# Designing a minibinder against a Lacal_2735 family protein

A phenylalanine projects from a helix of the Lacal_2735 family protein of Bacteroidales, offering a binder a broad aromatic surface. An isoleucine one turn along extends this nonpolar patch, and polar and charged side chains surround it.

The target sequence is: MEKYNRIVIELYKKCFSDHINGKEIDENVVSEAQKELNFAIDKAKVHNEPTDELESLKEDINHLKYNLL

The starting minibinder, 83 residues long, is: SEIYRFDAELSPGSYQLMTFEKKDGELDMIDVETITAEEAEKVFKEAVARISEPAAKEYERLRKSGGSSPLKVAELIAKYLLQ

Here is the predicted structure of the unmutated complex.
């Protein structure tokens, strides 16, 4: 499905892959994913589109970030 | 390399197909896309046929509890498919 920004998808896949392989997640990649997700959510709101899936993706990325601490 | 597909519930009523490649002792999420509930059920049935019984049981438990988020499913597959 192509309803997500390609950049968001690539960052999401990168973060998940690193996490499940026990690798250290790059803080810069997480921050970029969060930024791109926030942009996508804001865009969806402006266009009166659902945000629930994007918010869920953001929750997953946030969880990964907190595991870095 | 081996290809595995798992369903996850991204948000209530919204399902995701996650495709992983197992290569050189690592898993790589190589694709993710939104799918229908009917497609998710098919993915689930195919997935449990390819994984160990303990993995299948935990995956089924996760789906029934409504806790089959993409992150939780990915962590489950890593637990059972990586050494």
């Amino acid at each position: 499905m192509e309803k997500y920004n390609r950049i968001v998808i690539e960052l999401y896949k990168k973060c998940f892959s690193d996490h499940i392989n026990g690798k250290e997640i790059d803080e810069n990649v997480v921050s970029e994913a969060q930024k791109e997700l926030n942009f996508a959510i804001d865009k969806a709101k402006v266009h009166n589109e659902p945000t629930d899936e994007l918010e869920s993706l953001k929750e997953d990325i946030n969880h990964l970030k907190y595991n870095l601490l | 390399s081996e290809i595995y597909r798992f369903d996850a519930e991204l948000s209530p009523g919204s399902y995701q197909l996650m495709t992983f490649e197992k290569k050189d002792g690592e898993l790589d999420m190589i694709d993710v896309e939104t799918i229908t509930a009917e497609e998710a059920e098919k993915v689930f049935k195919e997935a449990v046929a390819r994984i160990s019984e303990p993995a299948a049981k935990e995956y089924e438990r996760l789906r029934k509890s409504g806790g089959s988020s993409p992150l939780k499913v990915a962590e489950l597959i890593a637990k059972y498919l990586l050494q």

Every structure and binding outcome described here is a computational prediction, with no laboratory measurement behind it.

In the starting model, the binder's Met29, Pro70, Leu71 and Ala74 gather around that phenylalanine, target Phe16, while its Phe20, Leu27 and Ala78 cover target Ile20. The backbone of its third strand forms hydrogen bonds to target Lys13, Ser17 and Asn21. Each trial mutates the best binder so far, called the incumbent, and is judged against it.

## Trial 1: F20D

F20D is predicted to weaken binding greatly. Binder Phe20, on the second strand, rests against target Ile20, whereas the aspartate variant cannot be placed reliably on the target. Exchanging a large ring for a short, charged side chain probably removes hydrophobic contact and puts a water-seeking carboxylate beside a nonpolar surface.

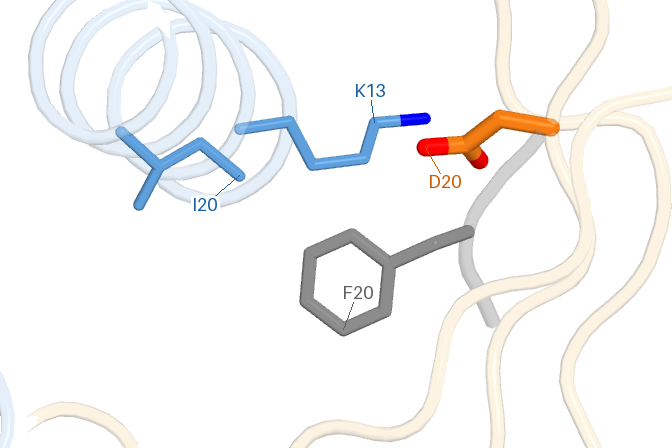
F20D is laid onto the earlier design's pose, with the old side chain in gray, the new one in orange, and target Lys13 and Ile20 in blue. Here and below, any dashes link polar atoms that lie close in one sampled model; a bond that most other predictions lack is treated as absent in the text.

## Trial 2: M29E, L71I and A78F

With M29E, L71I and A78F together, predicted affinity falls steeply. In the incumbent, third-strand Met29 lies against target Tyr12, Lys13 and Phe16. On the binder's third helix, Leu71 meets target Phe16, His63 and Leu64, and Ala78 meets target Ile20. No dependable complex emerges for the variant. A buried charge, altered branching or excess bulk could each be responsible.

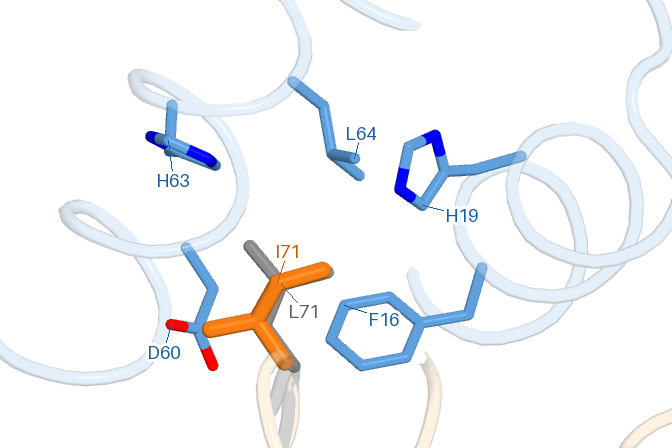
L71I is overlaid on the earlier pose among target Phe16, His19, Asp60, His63 and Leu64.

## Trial 3: I30E

I30E is predicted to be tolerated, without a gain that would displace the incumbent. Binder Ile30, on the third strand, bonds to target Lys13 through its backbone, and glutamate does the same, which may explain why the side chain matters little. A nearby hydrogen bond from binder Asp28 to target Ser17 disappears at no evident cost.

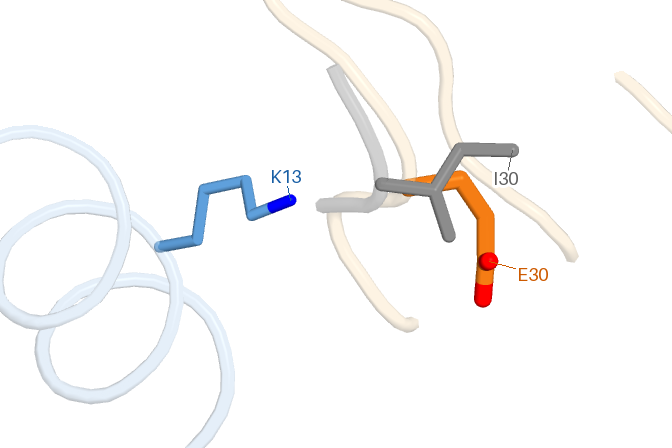
I30E is shown beside target Lys13.

## Trial 4: F20Y, L27H and D31P

The combination of F20Y, L27H and D31P is predicted to be severely damaging. Binder Phe20 and Leu27 both cover target Ile20, the Leu27 backbone bonds to target Asn21, and binder Asp31 only grazes target Lys13. The variant's placement is uncertain. Tyrosine and histidine bring polar groups to a hydrophobic contact, and proline may distort the third strand, but their effects cannot be separated.

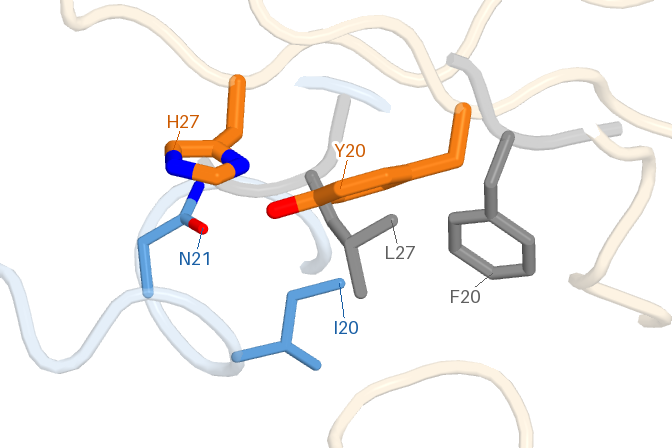
L27H and F20Y are superimposed on the earlier pose near target Ile20 and Asn21.

## Trial 5: I30M

I30M leaves predicted affinity essentially unchanged, and the starting design remains the incumbent. Methionine preserves the backbone hydrogen bond to target Lys13. Branched, acidic and flexible nonpolar side chains all fare alike here, consistent with a contact made through the main chain.

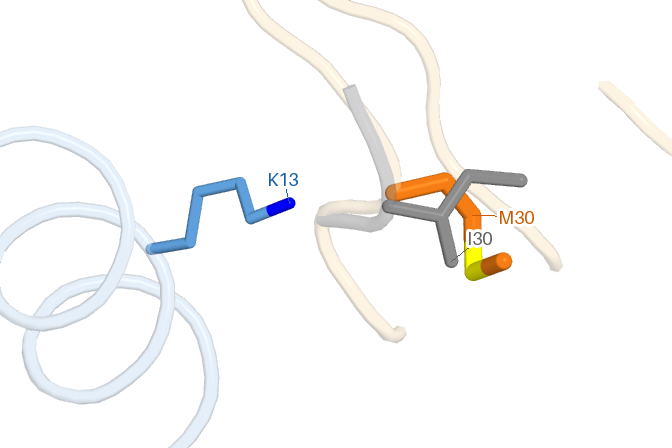
I30M appears next to target Lys13.

## Trial 6: L10Q and E26F

Together, L10Q and E26F are predicted to strengthen binding, and both pass into the new incumbent. On the first strand, binder Leu10 lies against target Glu53, Ser56 and Leu57, with a backbone bond to Ser56. Gln10, whose amide can donate and accept hydrogen bonds, instead bonds to target Tyr12 and Asp60 and touches His63. On the third strand, Phe26 gives up the glutamate's salt bridge to target Lys23 and most of its contact with Asn21.

The binder also shifts. Its Asp28 now bonds to target Asn21 and rests on Ser17 without bonding to it, and its Leu71 reaches target His19. Binder Ser11 and Ser14 lose their bonds to target Asp52 and Glu53. The gain may reflect this whole rearrangement, and neither mutation can claim it alone.

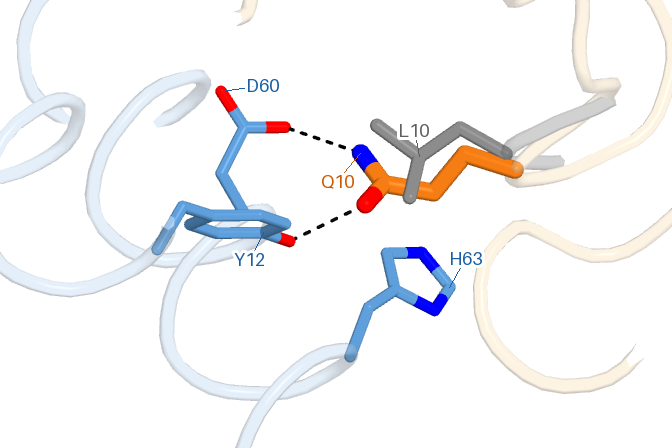
L10Q is shown with target Tyr12, Asp60 and His63, the old binder laid onto the new pose.

## Trial 7: D31S

Predicted affinity falls with D31S. Binder Asp31, on the third strand, brushes target Ile9 and Lys13, while serine brushes only Lys13. Such faint contacts do not explain the loss, although removing a negative charge near the lysine could contribute.

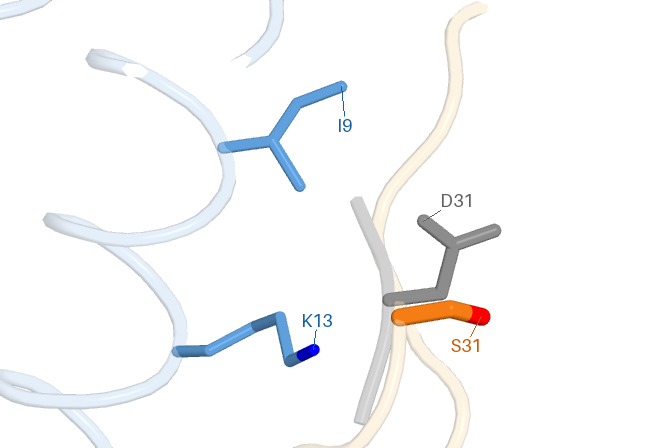
D31S is drawn with target Ile9 and Lys13.

## Trial 8: Q16N, D31L and E75R

Q16N, D31L and E75R are jointly predicted to weaken binding sharply. Binder Gln16, on the second strand, only skims target Tyr12, and Asp31 is similarly peripheral, but third-helix Glu75 forms a hydrogen bond with target His19. The variant has no trustworthy bound structure. Replacing that acceptor with a long, positive arginine is one plausible cause, and losing Asp31 again is another.

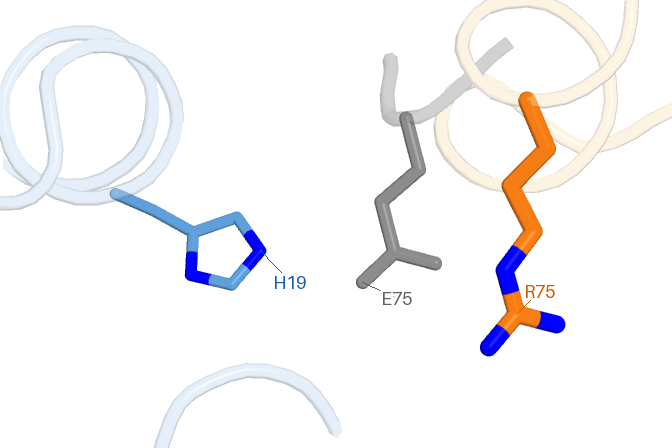
E75R is overlaid on the earlier pose beside target His19.

## Trial 9: Q10L, E53P and P70G

Q10L, E53P and P70G are predicted to be tolerated as a group, but bring no gain and are not kept. Binder Leu10 exchanges the glutamine's hydrogen bonds and His63 contact for packing on target Glu53. The binder's own position 53, in its second helix, makes no lasting contact before or after. Gly70 retains little of the proline's contact with target Phe16.

As the pose shifts, binder Ser11 bonds to target Asp52 and binder Gln16 to target Tyr12, while binder Asp28 and Leu71 lose some packing. These gains and losses may roughly cancel.

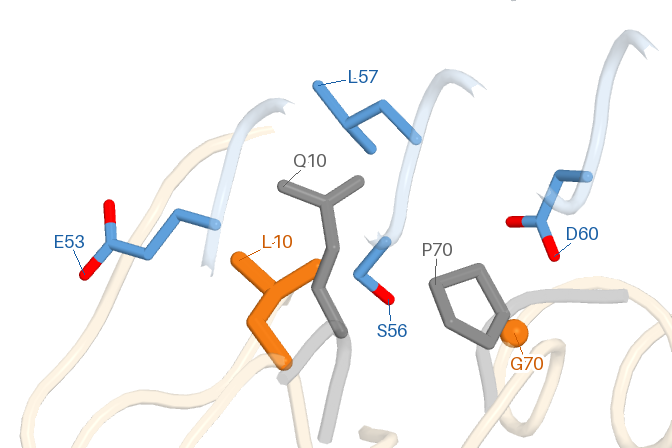
Q10L and P70G appear with target Glu53, Ser56, Leu57 and Asp60, the old binder laid onto the new pose.

## Trial 10: I30D

I30D is predicted to be highly damaging. Binder Ile30 now has only a glancing contact with target Lys13, yet the aspartate variant finds no convincing placement, so the contacts offer no explanation. Charge alone seems insufficient, since glutamate is tolerated in the starting design. Aspartate's poor fit to strand conformations may matter, as may the incumbent's changed pose.

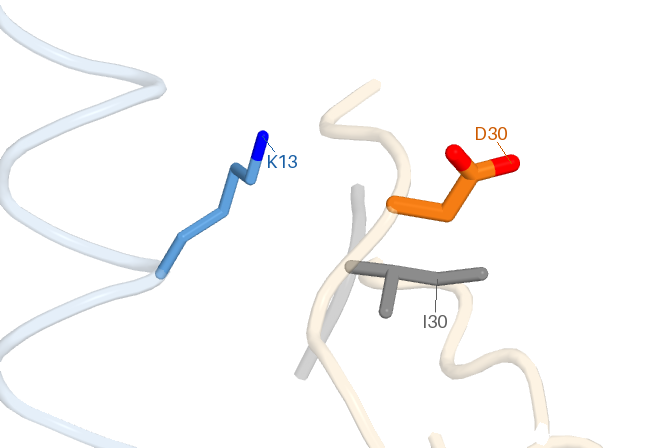
I30D is superimposed on the earlier pose near target Lys13.

## Trial 11: L71K

Predicted affinity rises with L71K, which joins the incumbent. Binder Leu71 contacts target His19, Asn67 and Leu68, and lysine keeps the latter two. Elsewhere, binder Asp28 loses its bond to target Asn21, and binder Ala78 its contact with target Ile20. These losses do not account for the improvement. Possibly lysine packs with its hydrocarbon stem while its charged tip suits a partly exposed position.

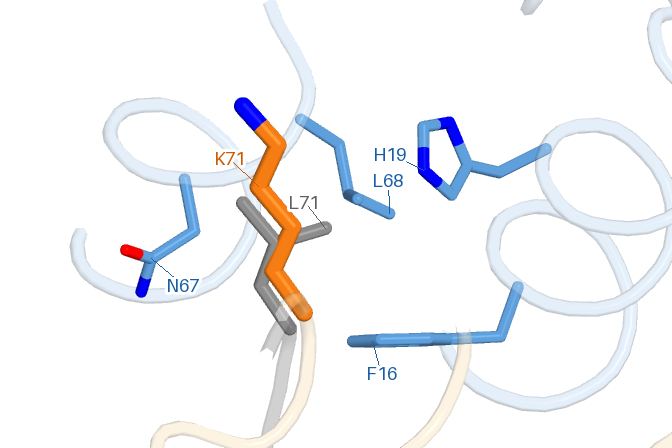
L71K is shown among target Phe16, His19, Asn67 and Leu68.

## Trial 12: E38D, P70A and K71L

E38D, P70A and K71L bring a large fall in predicted affinity. Binder position 38, in the first helix, has no persistent target contact in either form. Ala70 scarcely reaches target Phe16, on which proline rests, while Leu71 adds Phe16 to the lysine's contacts. The binder moves, its Gln10 losing target Asp60 and His63 and its Met29 losing target Tyr12. Undoing the favorable L71K probably contributes, though the other mutations may add to the cost.

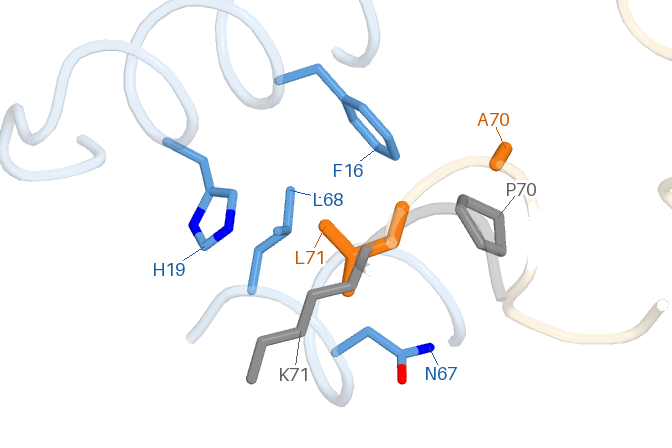
K71L and P70A are drawn with target Phe16, His19, Asn67 and Leu68.

## Trial 13: M29I and E75L

Pairing M29I with E75L is predicted to weaken binding drastically. Binder Met29 spans target Tyr12, Lys13 and Phe16 and bonds to Ser17 through its backbone, while binder Glu75 bonds to target His19. The variant cannot be positioned with confidence. Isoleucine may lack methionine's reach and flexibility, and a leucine side chain cannot form the hydrogen bond, so either mutation could be at fault.

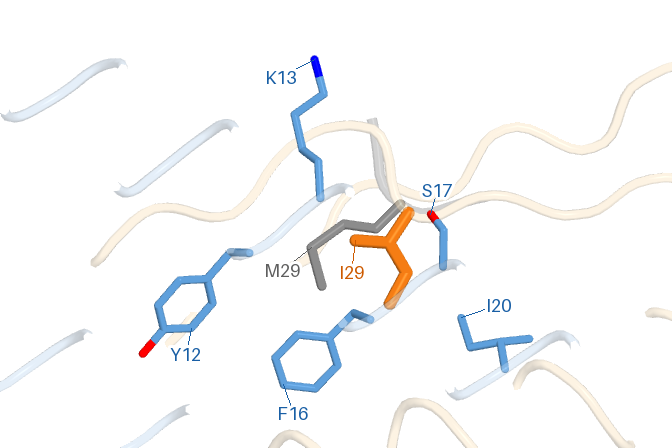
M29I is laid onto the earlier pose among target Tyr12, Lys13, Phe16, Ser17 and Ile20.

## Trial 14: A74V and E75L

Predicted affinity again drops steeply with A74V and E75L. Binder Ala74 nestles against target Phe16 and Ile20, where valine's extra methyl groups may not fit, but there is no reliable variant complex to confirm crowding. Because E75L also appears in the previous trial, losing the bond to target His19 could explain both results.

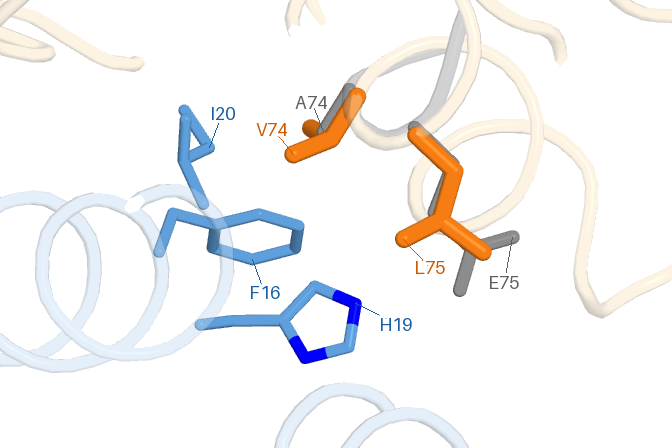
A74V and E75L are overlaid on the earlier pose with target Phe16, His19 and Ile20.

## Trial 15: F20V and I30D

F20V combined with I30D is predicted to be very damaging. In the incumbent, Phe20 covers target Ile20 and Ile30 grazes target Lys13, whereas the variant settles into no clear binding mode. Valine may be too short to replace the ring, but I30D is already severely damaging alone, so little can be concluded about F20V.

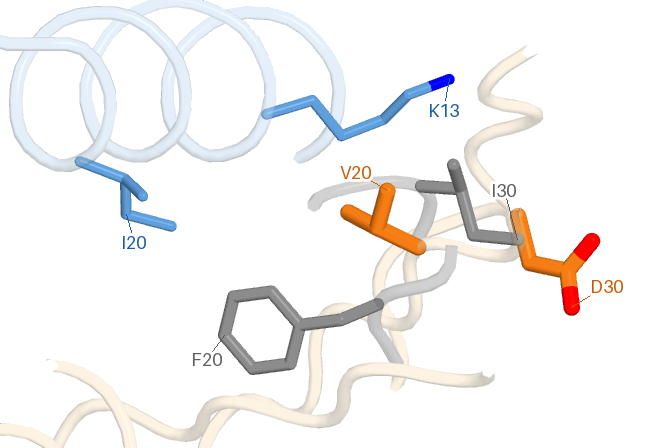
F20V and I30D are superimposed on the earlier pose near target Lys13 and Ile20.

## Trial 16: Q16L, S68Q and P70A

Q16L, S68Q and P70A are predicted to be advantageous together, and all are kept. Binder Leu16 trades a faint contact with target Tyr12 for hydrophobic packing against Leu57. In a binder loop, where Ser68 makes no steady contact, the longer Gln68 lies against target His63 and hydrogen-bonds to it. Ala70 maintains the contact with target Phe16, so alanine is acceptable in this setting despite trial 12.

In the shifted pose, binder Gln10 leaves target Tyr12, Asp60 and His63 to bond with Tyr4 and the backbone of Glu53. The added contacts plausibly explain the gain, but no mutation is tested alone.

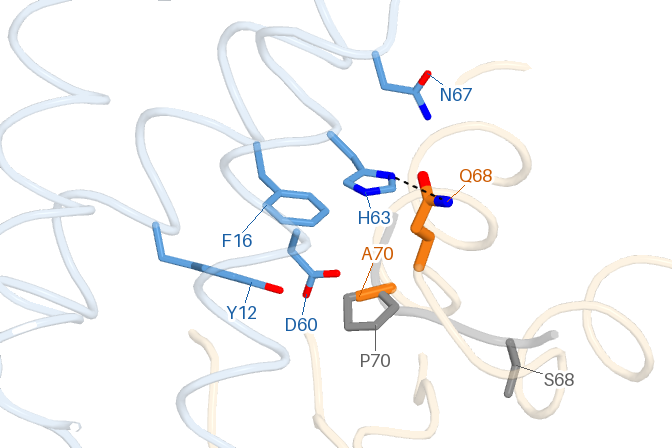
S68Q and P70A appear with target Tyr12, Phe16, Asp60, His63 and Asn67, the old binder laid onto the new pose.

## What the target wants from a binder

The best design comes from trial 16 and carries L10Q, Q16L, E26F, S68Q, P70A and L71K. Its interface is modelled with confidence, and its predicted binding is far stronger than that of the start.

Its sequence is: SEIYRFDAEQSPGSYLLMTFEKKDGFLDMIDVETITAEEAEKVFKEAVARISEPAAKEYERLRKSGGQSAKKVAELIAKYLLQ

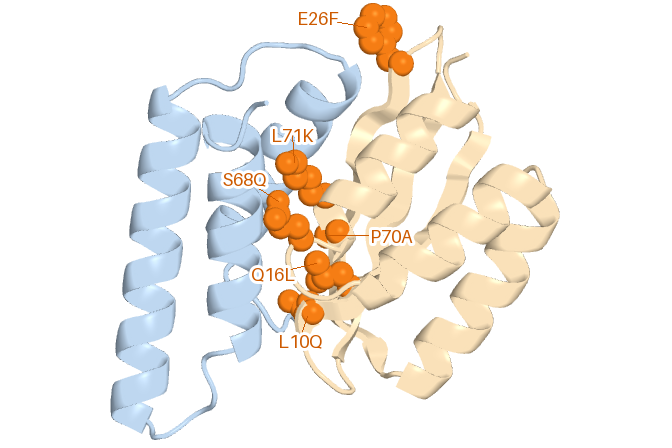
The final complex shows the target in pale blue and the binder in pale orange, with side chains that differ from the start as orange spheres.

The predictions favor a nonpolar cover over target Phe16 and Ile20. The binder supplies it with an aromatic ring at position 20, leucine at 27, flexible methionine at 29, and compact residues at 70, 74 and 78. Its third strand adds backbone hydrogen bonds to target Lys13, Ser17 and Asn21.

Around this core, the favored design sets binder Leu16 against target Leu57 and uses long polar side chains for hydrogen bonds: Glu75 to target His19, Gln68 to target His63, and Gln10 to target Tyr4 and Glu53. Support for these choices comes from combined mutations. The preference for lysine over leucine at binder position 71, finally beside target His63 and Leu64, is shown by a single change.

The predictions argue most directly against aspartate at binder positions 20 and 30 and against serine in place of Asp31. More tentatively, they discourage replacing Met29 or Glu75, making position 27 polar, or enlarging Ala74 or Ala78.